# Tuning a minibinder against a Ruegeria Arm DNA-binding domain

The surface this binder covers is a set of strands and their neighbouring loops, rich in arginine, with an exposed tyrosine and tryptophan. It belongs to an Arm DNA-binding domain-containing protein from Ruegeria. The helical, 92-residue minibinder meets it with its first two helices.

Target sequence: MFKLAKRAVEGLSIEAKEYLVWDRDMRGFGLRLYPSNKKTYPVQYRAGRRTRRITIGQHGVLTVEEARTQAKQPLGDVARVGPFR

Starting binder: SEELKEQAIDDIDEAFDQIFDIDYEADINEVIAISEVFDILMEIQDLENLKDIKKGMKKLLKSFKPDTKVLRKVAKVLKKLYKKILKKLKQQ

The predicted pose of the binder on its target:
Amino acid sequence: MFKLAKRAVEGLSIEAKEYLVWDRDMRGFGLRLYPSNKKTYPVQYRAGRRTRRITIGQHGVLTVEEARTQAKQPLGDVARVGPFR
Amino acid sequence: SEELKEQAIDDIDEAFDQIFDIDYEADINEVIAISEVFDILMEIQDLENLKDIKKGMKKLLKSFKPDTKVLRKVAKVLKKLYKKILKKLKQQ
């Protein structure tokens, strides 16, 4: 079980296969680790009757907290009825 | 038939939720195995028809090796999903 904070993100092991780790606190926000040590921030969410996954950006260009803040946009948009309700 | 496919996609989304809950219990080796399940389910939901979705689920079940208690929970979710998809395919 992971809280994605800077130490956790930078401390995860490189493995032979790429893999996903999901944030404990923001459901659908995660980290994909590549064998090259590349790290990207996916967001997975339901849009209508379909699960979608997008990549927010790459760790190192974004901090984990910047990526978390940006993840709020797609996760919030799916849940919102309208901007001023 | 298109409605039944849409219902199967709802079933896949429900399975995502259940597998998310299991993933929070997982250790690193289990997380790696579950990551492959997440990716394969994303591919399966994009298939054109129920028959292809069913074939994809059967292949996933055959290849998934549930060798821990946590992974057996994931396998149980996948088996239930497959049965729901089979039922919908028979109604088509």

All structures and binding outcomes here are computed predictions, not measurements. Each step applies mutations to the best binder so far, called the baseline.

## Step 1: Phe20→Asp/Phe38→Asp

The binder's Phe20 (helix 1) and Phe38 (helix 2) both rest on target Trp22, and Phe20 also meets target Gln44. Does a variant with two aspartates retain less affinity than the baseline?

Prediction: Yes, far less. The model finds no reliable placement for the binder, perhaps because two short, charged side chains cannot cover the tryptophan. The starting design stays.

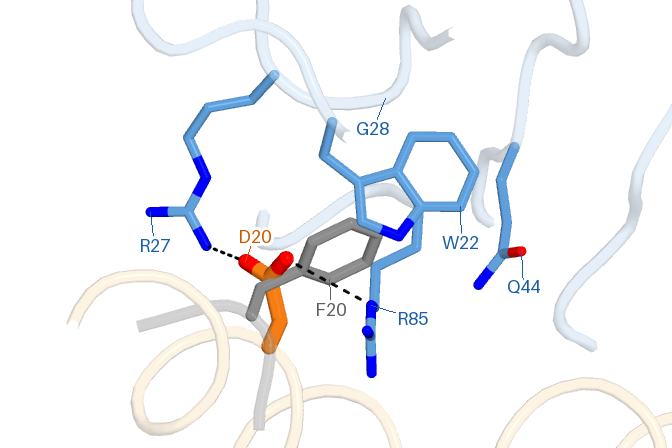
Phe20→Asp near target Trp22, Arg27 and Gln44, with the old side chain gray, the new one orange and target residues blue. Each close-up shows one of several predicted models, with close polar atoms joined by dashes; the discussion ignores those that don't recur across predictions.

## Step 2: Asp21→Glu/Val31→Leu

Asp21 (helix 1) forms a salt bridge with target Arg27, while Val31 (helix 2) grazes target Tyr19, Leu20 and Val21. Would lengthening both be worthwhile?

Prediction: No, binding declines, and the pair is dropped. Both new residues keep the old partners, and binder Ile32 gains target Lys17, so the contacts do not explain the loss.

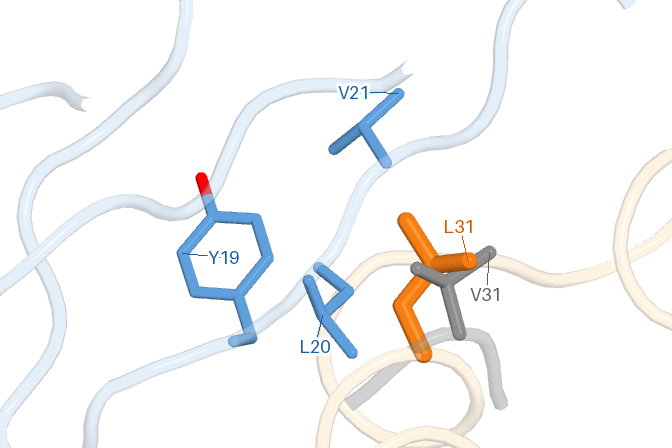
Val31→Leu beside target Tyr19, Leu20 and Val21.

## Step 3: Glu2→Gln/Phe38→Glu

Glu2, early in helix 1, has no lasting target contact, and Phe38 lies against target Trp22. Which direction does binding move with these mutations?

Prediction: Upward, and both join the baseline. Glu38 hydrogen-bonds to target Trp22, although binder Asp10 loses its salt bridge to target Arg49. Since Gln2 also lacks a partner, the likelier cause is the carboxylate accepting a bond from the tryptophan's ring NH.

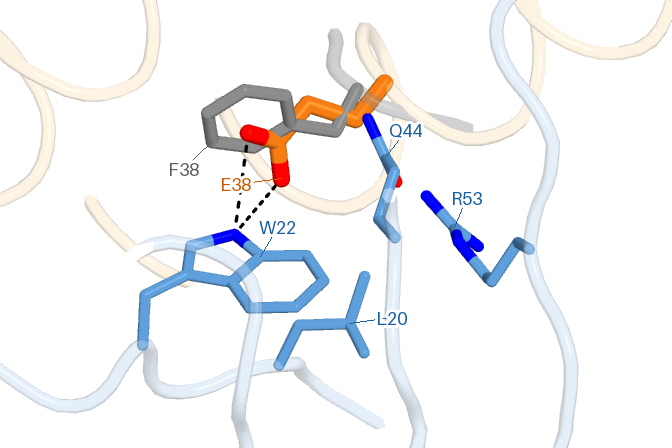
Phe38→Glu among target Leu20, Trp22, Gln44 and Arg53.

## Step 4: Val31→Leu/Glu38→Phe

Val31 brushes target Tyr19 and Leu20, and Glu38 bonds to target Trp22. If built, would a variant with leucine and the original phenylalanine beat the baseline?

Prediction: Probably not; it falls far short and is discarded. Phe38 contacts target Leu20 and Trp22 without the hydrogen bond, and Leu31 touches only lightly. Losing that bond plausibly matters, but Leu31 has now appeared in two losses and may share the blame.

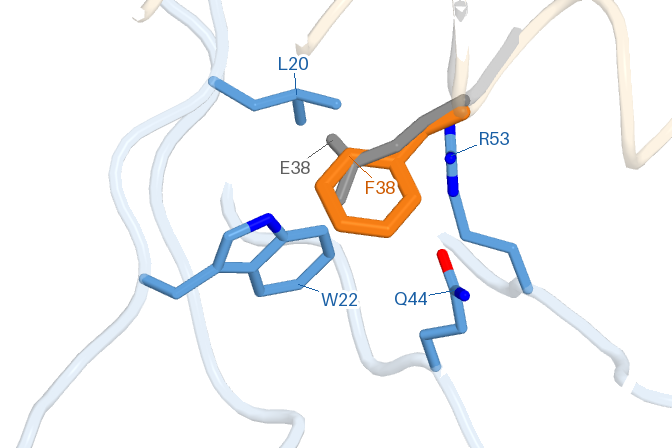
Glu38→Phe facing target Leu20 and Trp22.

## Step 5: Asp13→Ser/Tyr24→Gln

In helix 1, Asp13 forms a salt bridge with target Arg46 and a hydrogen bond with target Thr51. Tyr24 bonds to the backbone of target Asp23. Does this variant retain less affinity than the baseline?

Prediction: No, it holds more, and both mutations are carried forward. Ser13 still touches Arg46 and bonds to Thr51, adding hydrogen bonds to the target backbone at Arg49 and Thr51. Binder Asp17 switches its salt bridge from target Arg27 to Arg46. Gln24 only skims the target, so serine's close fit seems the likelier cause.

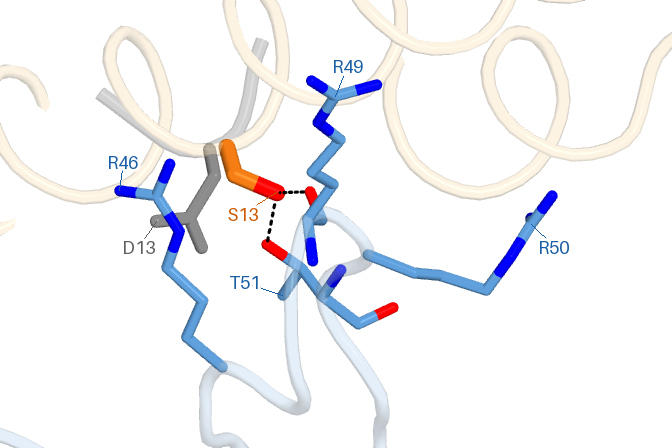
Asp13→Ser beside target Arg46, Arg49, Arg50 and Thr51.

## Step 6: Phe20→Glu/Ser35→Thr

Phe20 now covers target Trp22, Arg27, Gly28 and Gln44. Ser35 (helix 2) sits against target Tyr19 and Leu20, bonding to the latter's backbone. Would these mutations be worth keeping?

Prediction: Not especially; binding barely changes, and the baseline stands. Thr35 preserves serine's contacts. Glu20 leaves Gln44 but bonds to the backbone of Gly28, which may offset the lost ring.

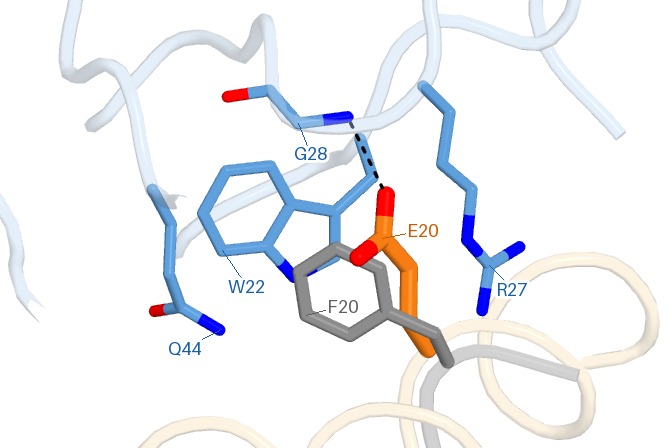
Phe20→Glu with target Trp22, Arg27, Gly28 and Gln44.

## Step 7: Glu14→Asp/Gln91→Lys

Glu14 (helix 1) just reaches target Arg46, and Gln91 (helix 4) has no regular target partner. Which way does binding move with this pair?

Prediction: Nowhere; it stays about flat, and neither is kept. Asp14 gains a salt bridge to Arg46, perhaps redundant because binder Asp10 and Asp17 already pair with that arginine.

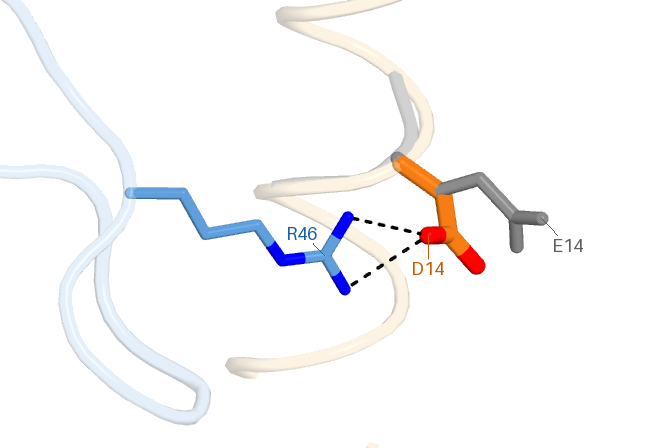
Glu14→Asp next to target Arg46.

## Step 8: Ser13→Leu/Ser35→Asp

Both serines hydrogen-bond to the target backbone, Ser13 at Arg49 and Thr51, and Ser35 at Leu20. Would a binder with both replaced outdo the baseline?

Prediction: Probably not; it falls far behind and is rejected. No trustworthy bound arrangement emerges. Leucine has no hydroxyl and charged aspartate cannot donate a side-chain hydrogen bond, so both anchors may fail together.

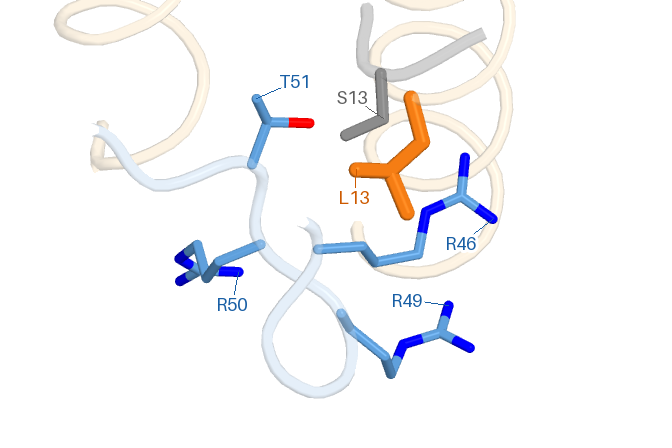
Ser13→Leu among target Arg46, Arg49, Arg50 and Thr51.

## Step 9: Gln24→Glu/Ser35→Trp

Gln24 lightly touches target Met1 and Arg24, while Ser35 bonds to the target strand at Leu20. Does this variant hold less affinity than the baseline?

Prediction: Yes, much less, so the baseline remains. Glu24 meets target Met1, and Trp35 spreads over target Glu18, Tyr19, Leu20 and Arg32 without the backbone bond. Binder Phe16 and Phe20 both lose target Gln44, suggesting that the bulky ring shifts the binder.

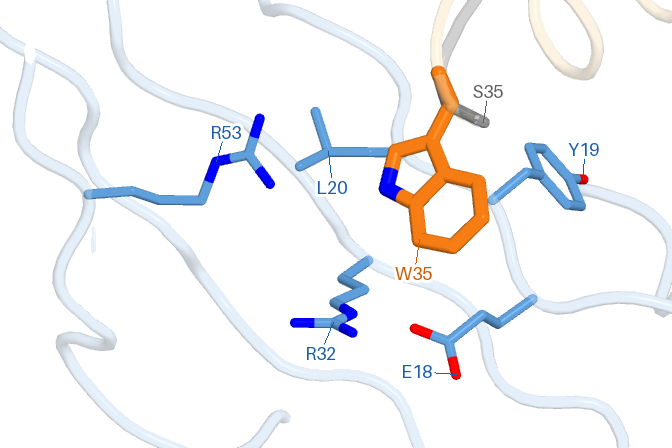
Ser35→Trp against target Glu18, Tyr19, Leu20 and Arg32.

## Step 10: Phe20→Glu/Ile28→Lys

Phe20 occupies the patch around target Trp22, and Ile28 (helix 2) leans on target Tyr19. Are charged residues here worth adopting?

Prediction: Not especially; binding is about the same, and neither is adopted. Glu20 touches target Arg27 and bonds to the backbone of target Gly28, while Lys28 bonds to the target's own Ser13. New polar contacts may roughly repay the lost packing.

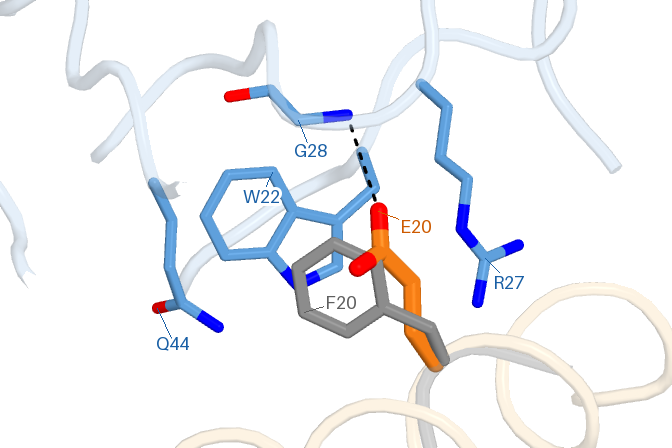
Phe20→Glu near target Trp22, Arg27 and Gly28.

## Step 11: Phe16→Ile/Phe20→Met

Phe16 (helix 1) rests on target Gln44 and Thr51, and Phe20, one turn along, spans the target's Trp22 patch. Where does binding go with both rings replaced?

Prediction: It stays roughly level, leaving the baseline in place. Ile16 keeps only Thr51 and Met20 only Trp22. Smaller hydrophobic side chains apparently suffice here.

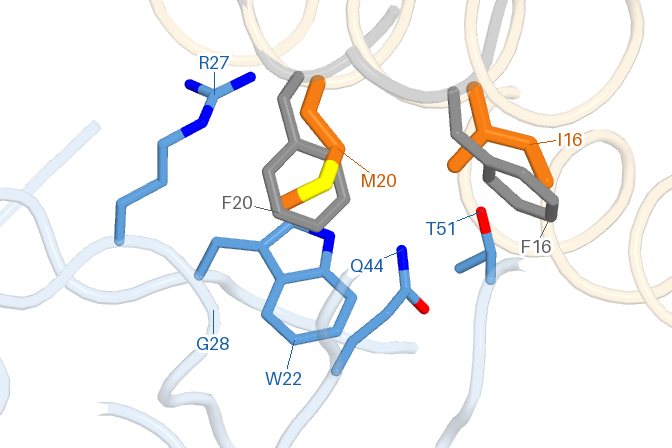
Phe16→Ile/Phe20→Met with target Trp22, Gln44 and Thr51.

## Step 12: Ser13→Asn/Phe20→Trp

Ser13 bonds to the target backbone at Arg49 and Thr51, and Phe20 touches target Trp22, Arg27, Gly28 and Gln44. Would enlarging both beat the baseline?

Prediction: Probably not; the variant falls short and is set aside. Asn13 bonds to target Arg46 but loses the Thr51 backbone bond, and Trp20 keeps only Trp22 and Arg27. Either larger residue could be spoiling the fit.

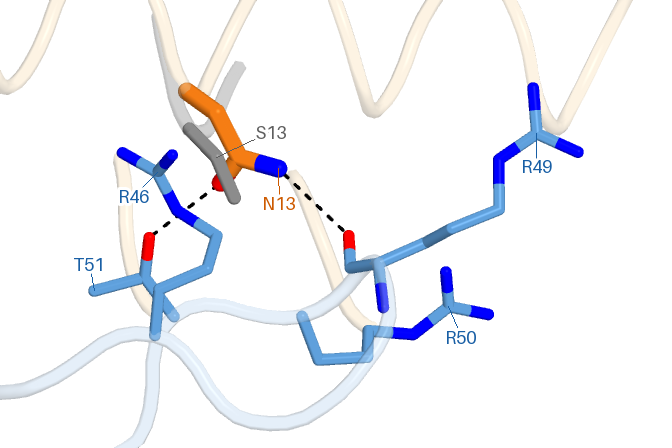
Ser13→Asn beside target Arg46, Arg49 and Thr51.

## Step 13: Glu14→Asp/Ser35→Thr

Glu14 grazes target Arg46, and Ser35 nestles against target Tyr19 and Leu20. Does this variant retain less affinity than the baseline?

Prediction: No, it retains about the same, and the baseline is unchanged. Asp14 again pairs with Arg46, and Thr35 keeps the Leu20 backbone bond. A small hydroxyl-bearing residue seems to be what binder position 35 needs.

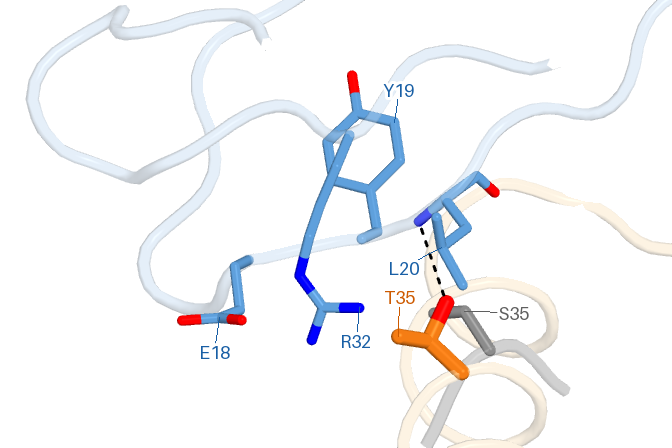
Ser35→Thr alongside target Tyr19 and Leu20.

## Step 14: Ile9→Leu/Ser13→Ile

Ile9 (helix 1) presses on target Arg50, while Ser13 bonds to the backbone on either side of that arginine. Would these mutations be worth keeping?

Prediction: No, binding weakens, so both are dropped. Leu9 makes only glancing contact. Ile13 lies against target Arg46, Arg49 and Arg50 but forms no hydrogen bonds. Packing seems a poor substitute for them, though the looser Leu9 may contribute.

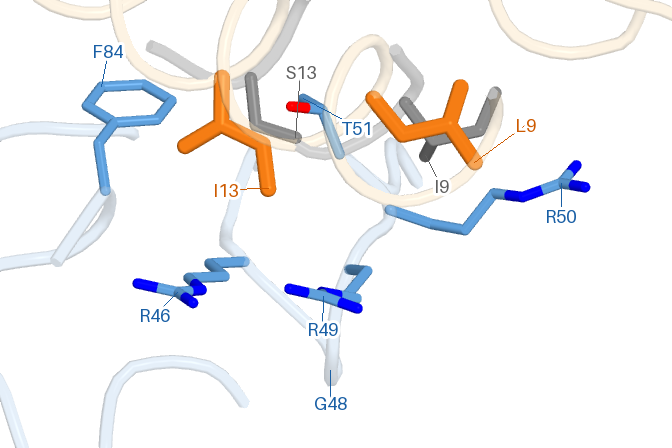
Ile9→Leu/Ser13→Ile near target Arg46, Arg49, Arg50 and Thr51.

## Step 15: Glu14→Thr/Ser35→Phe

Glu14 sits at the fringe of target Arg46, and Ser35 bonds to the backbone of target Leu20. Which direction does binding take with this pair?

Prediction: Downward, and the baseline holds. Thr14 hydrogen-bonds to Arg46. Phe35 touches more of the target but gives up the backbone bond, and binder Asp17 loses its backbone bond to target Arg27. As with tryptophan, bulk here probably displaces the binder.

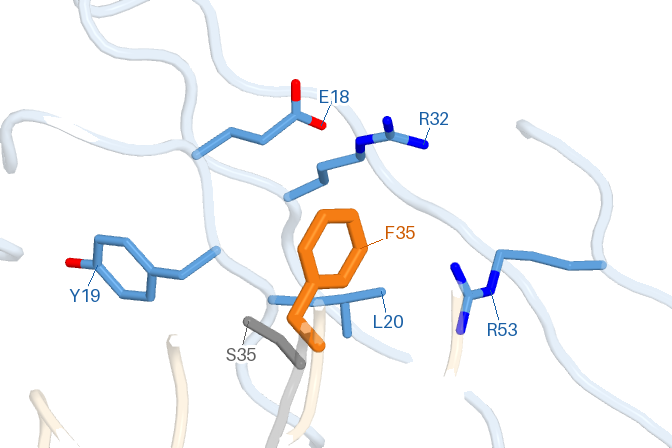
Ser35→Phe against target Glu18, Tyr19, Leu20 and Arg32.

## Step 16: Phe20→Tyr/Gln45→Glu

Phe20 lies on the target's Trp22 patch, and Gln45 (helix 2) packs and hydrogen-bonds with target Arg50 and Thr51. Would this variant bind better than the baseline?

Prediction: Probably not; they are about even, so the baseline stays. Glu45 reproduces glutamine's contacts. Tyr20 bonds to the backbone of target Gly28 but loses target Gln44, apparently an even trade.

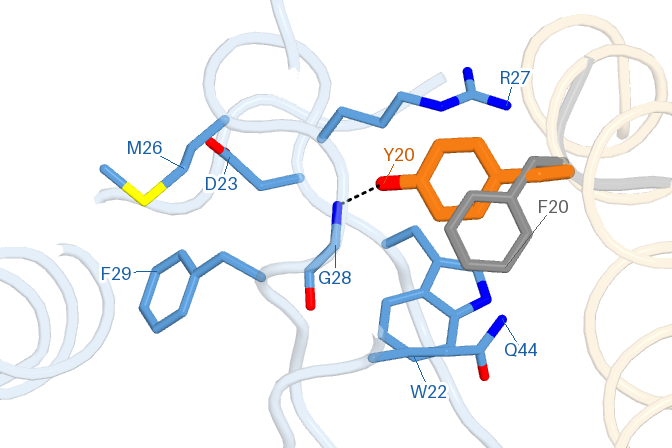
Phe20→Tyr among target Trp22, Arg27, Gly28 and Gln44.

## Step 17: Asp10→Asn/Asp39→His

Asp10 (helix 1) forms a salt bridge with target Arg46. Asp39 (helix 2) bridges target Arg32 and Arg53, close to the like charge of target Glu18. Does replacing both acids leave less affinity?

Prediction: Yes, it leaves less, and neither mutation is kept. Asn10 holds Arg46 by a hydrogen bond instead, and His39 finds no stable partner. The lost charge pairing likely explains the decline, though each position's share is unknown.

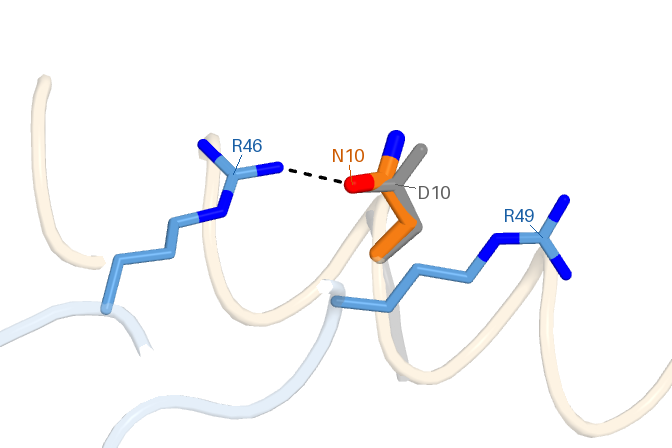
Asp10→Asn beside target Arg46 and Arg49.

## The resulting design

The best design carries Glu2→Gln/Asp13→Ser/Tyr24→Gln/Phe38→Glu, from steps 3 and 5. It is predicted to bind far better than the start, with a confidently modelled interface.

Final binder: SQELKEQAIDDISEAFDQIFDIDQEADINEVIAISEVEDILMEIQDLENLKDIKKGMKKLLKSFKPDTKVLRKVAKVLKKLYKKILKKLKQQ

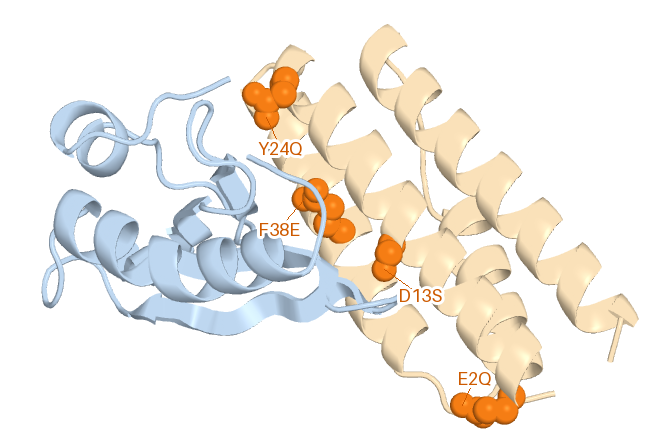
The final complex, with the target pale blue, the binder pale orange and side chains that differ from the start as orange spheres.

## What this target wants

The predictions favor small hydroxyl side chains where the binder meets the target's backbone: serine at position 13, and serine or threonine at 35. At binder position 38, they favor glutamate, hydrogen-bonded to target Trp22, over phenylalanine. They also favor keeping acids opposite the target's arginines, with binder Asp10 facing Arg46 and binder Asp39 facing Arg32 and Arg53.

Binder Phe16 and Phe20 supply packing but appear adaptable, with isoleucine tolerated at 16 and methionine, tyrosine or glutamate at 20. Extra contacts alone do not reliably raise predicted binding.

The predictions argue against larger residues at binder position 13, aromatic rings or aspartate at 35, aspartates at both 20 and 38, removal of the acids at both 10 and 39, and possibly leucine at 31. Because every step pairs two mutations, each single-position preference remains an inference.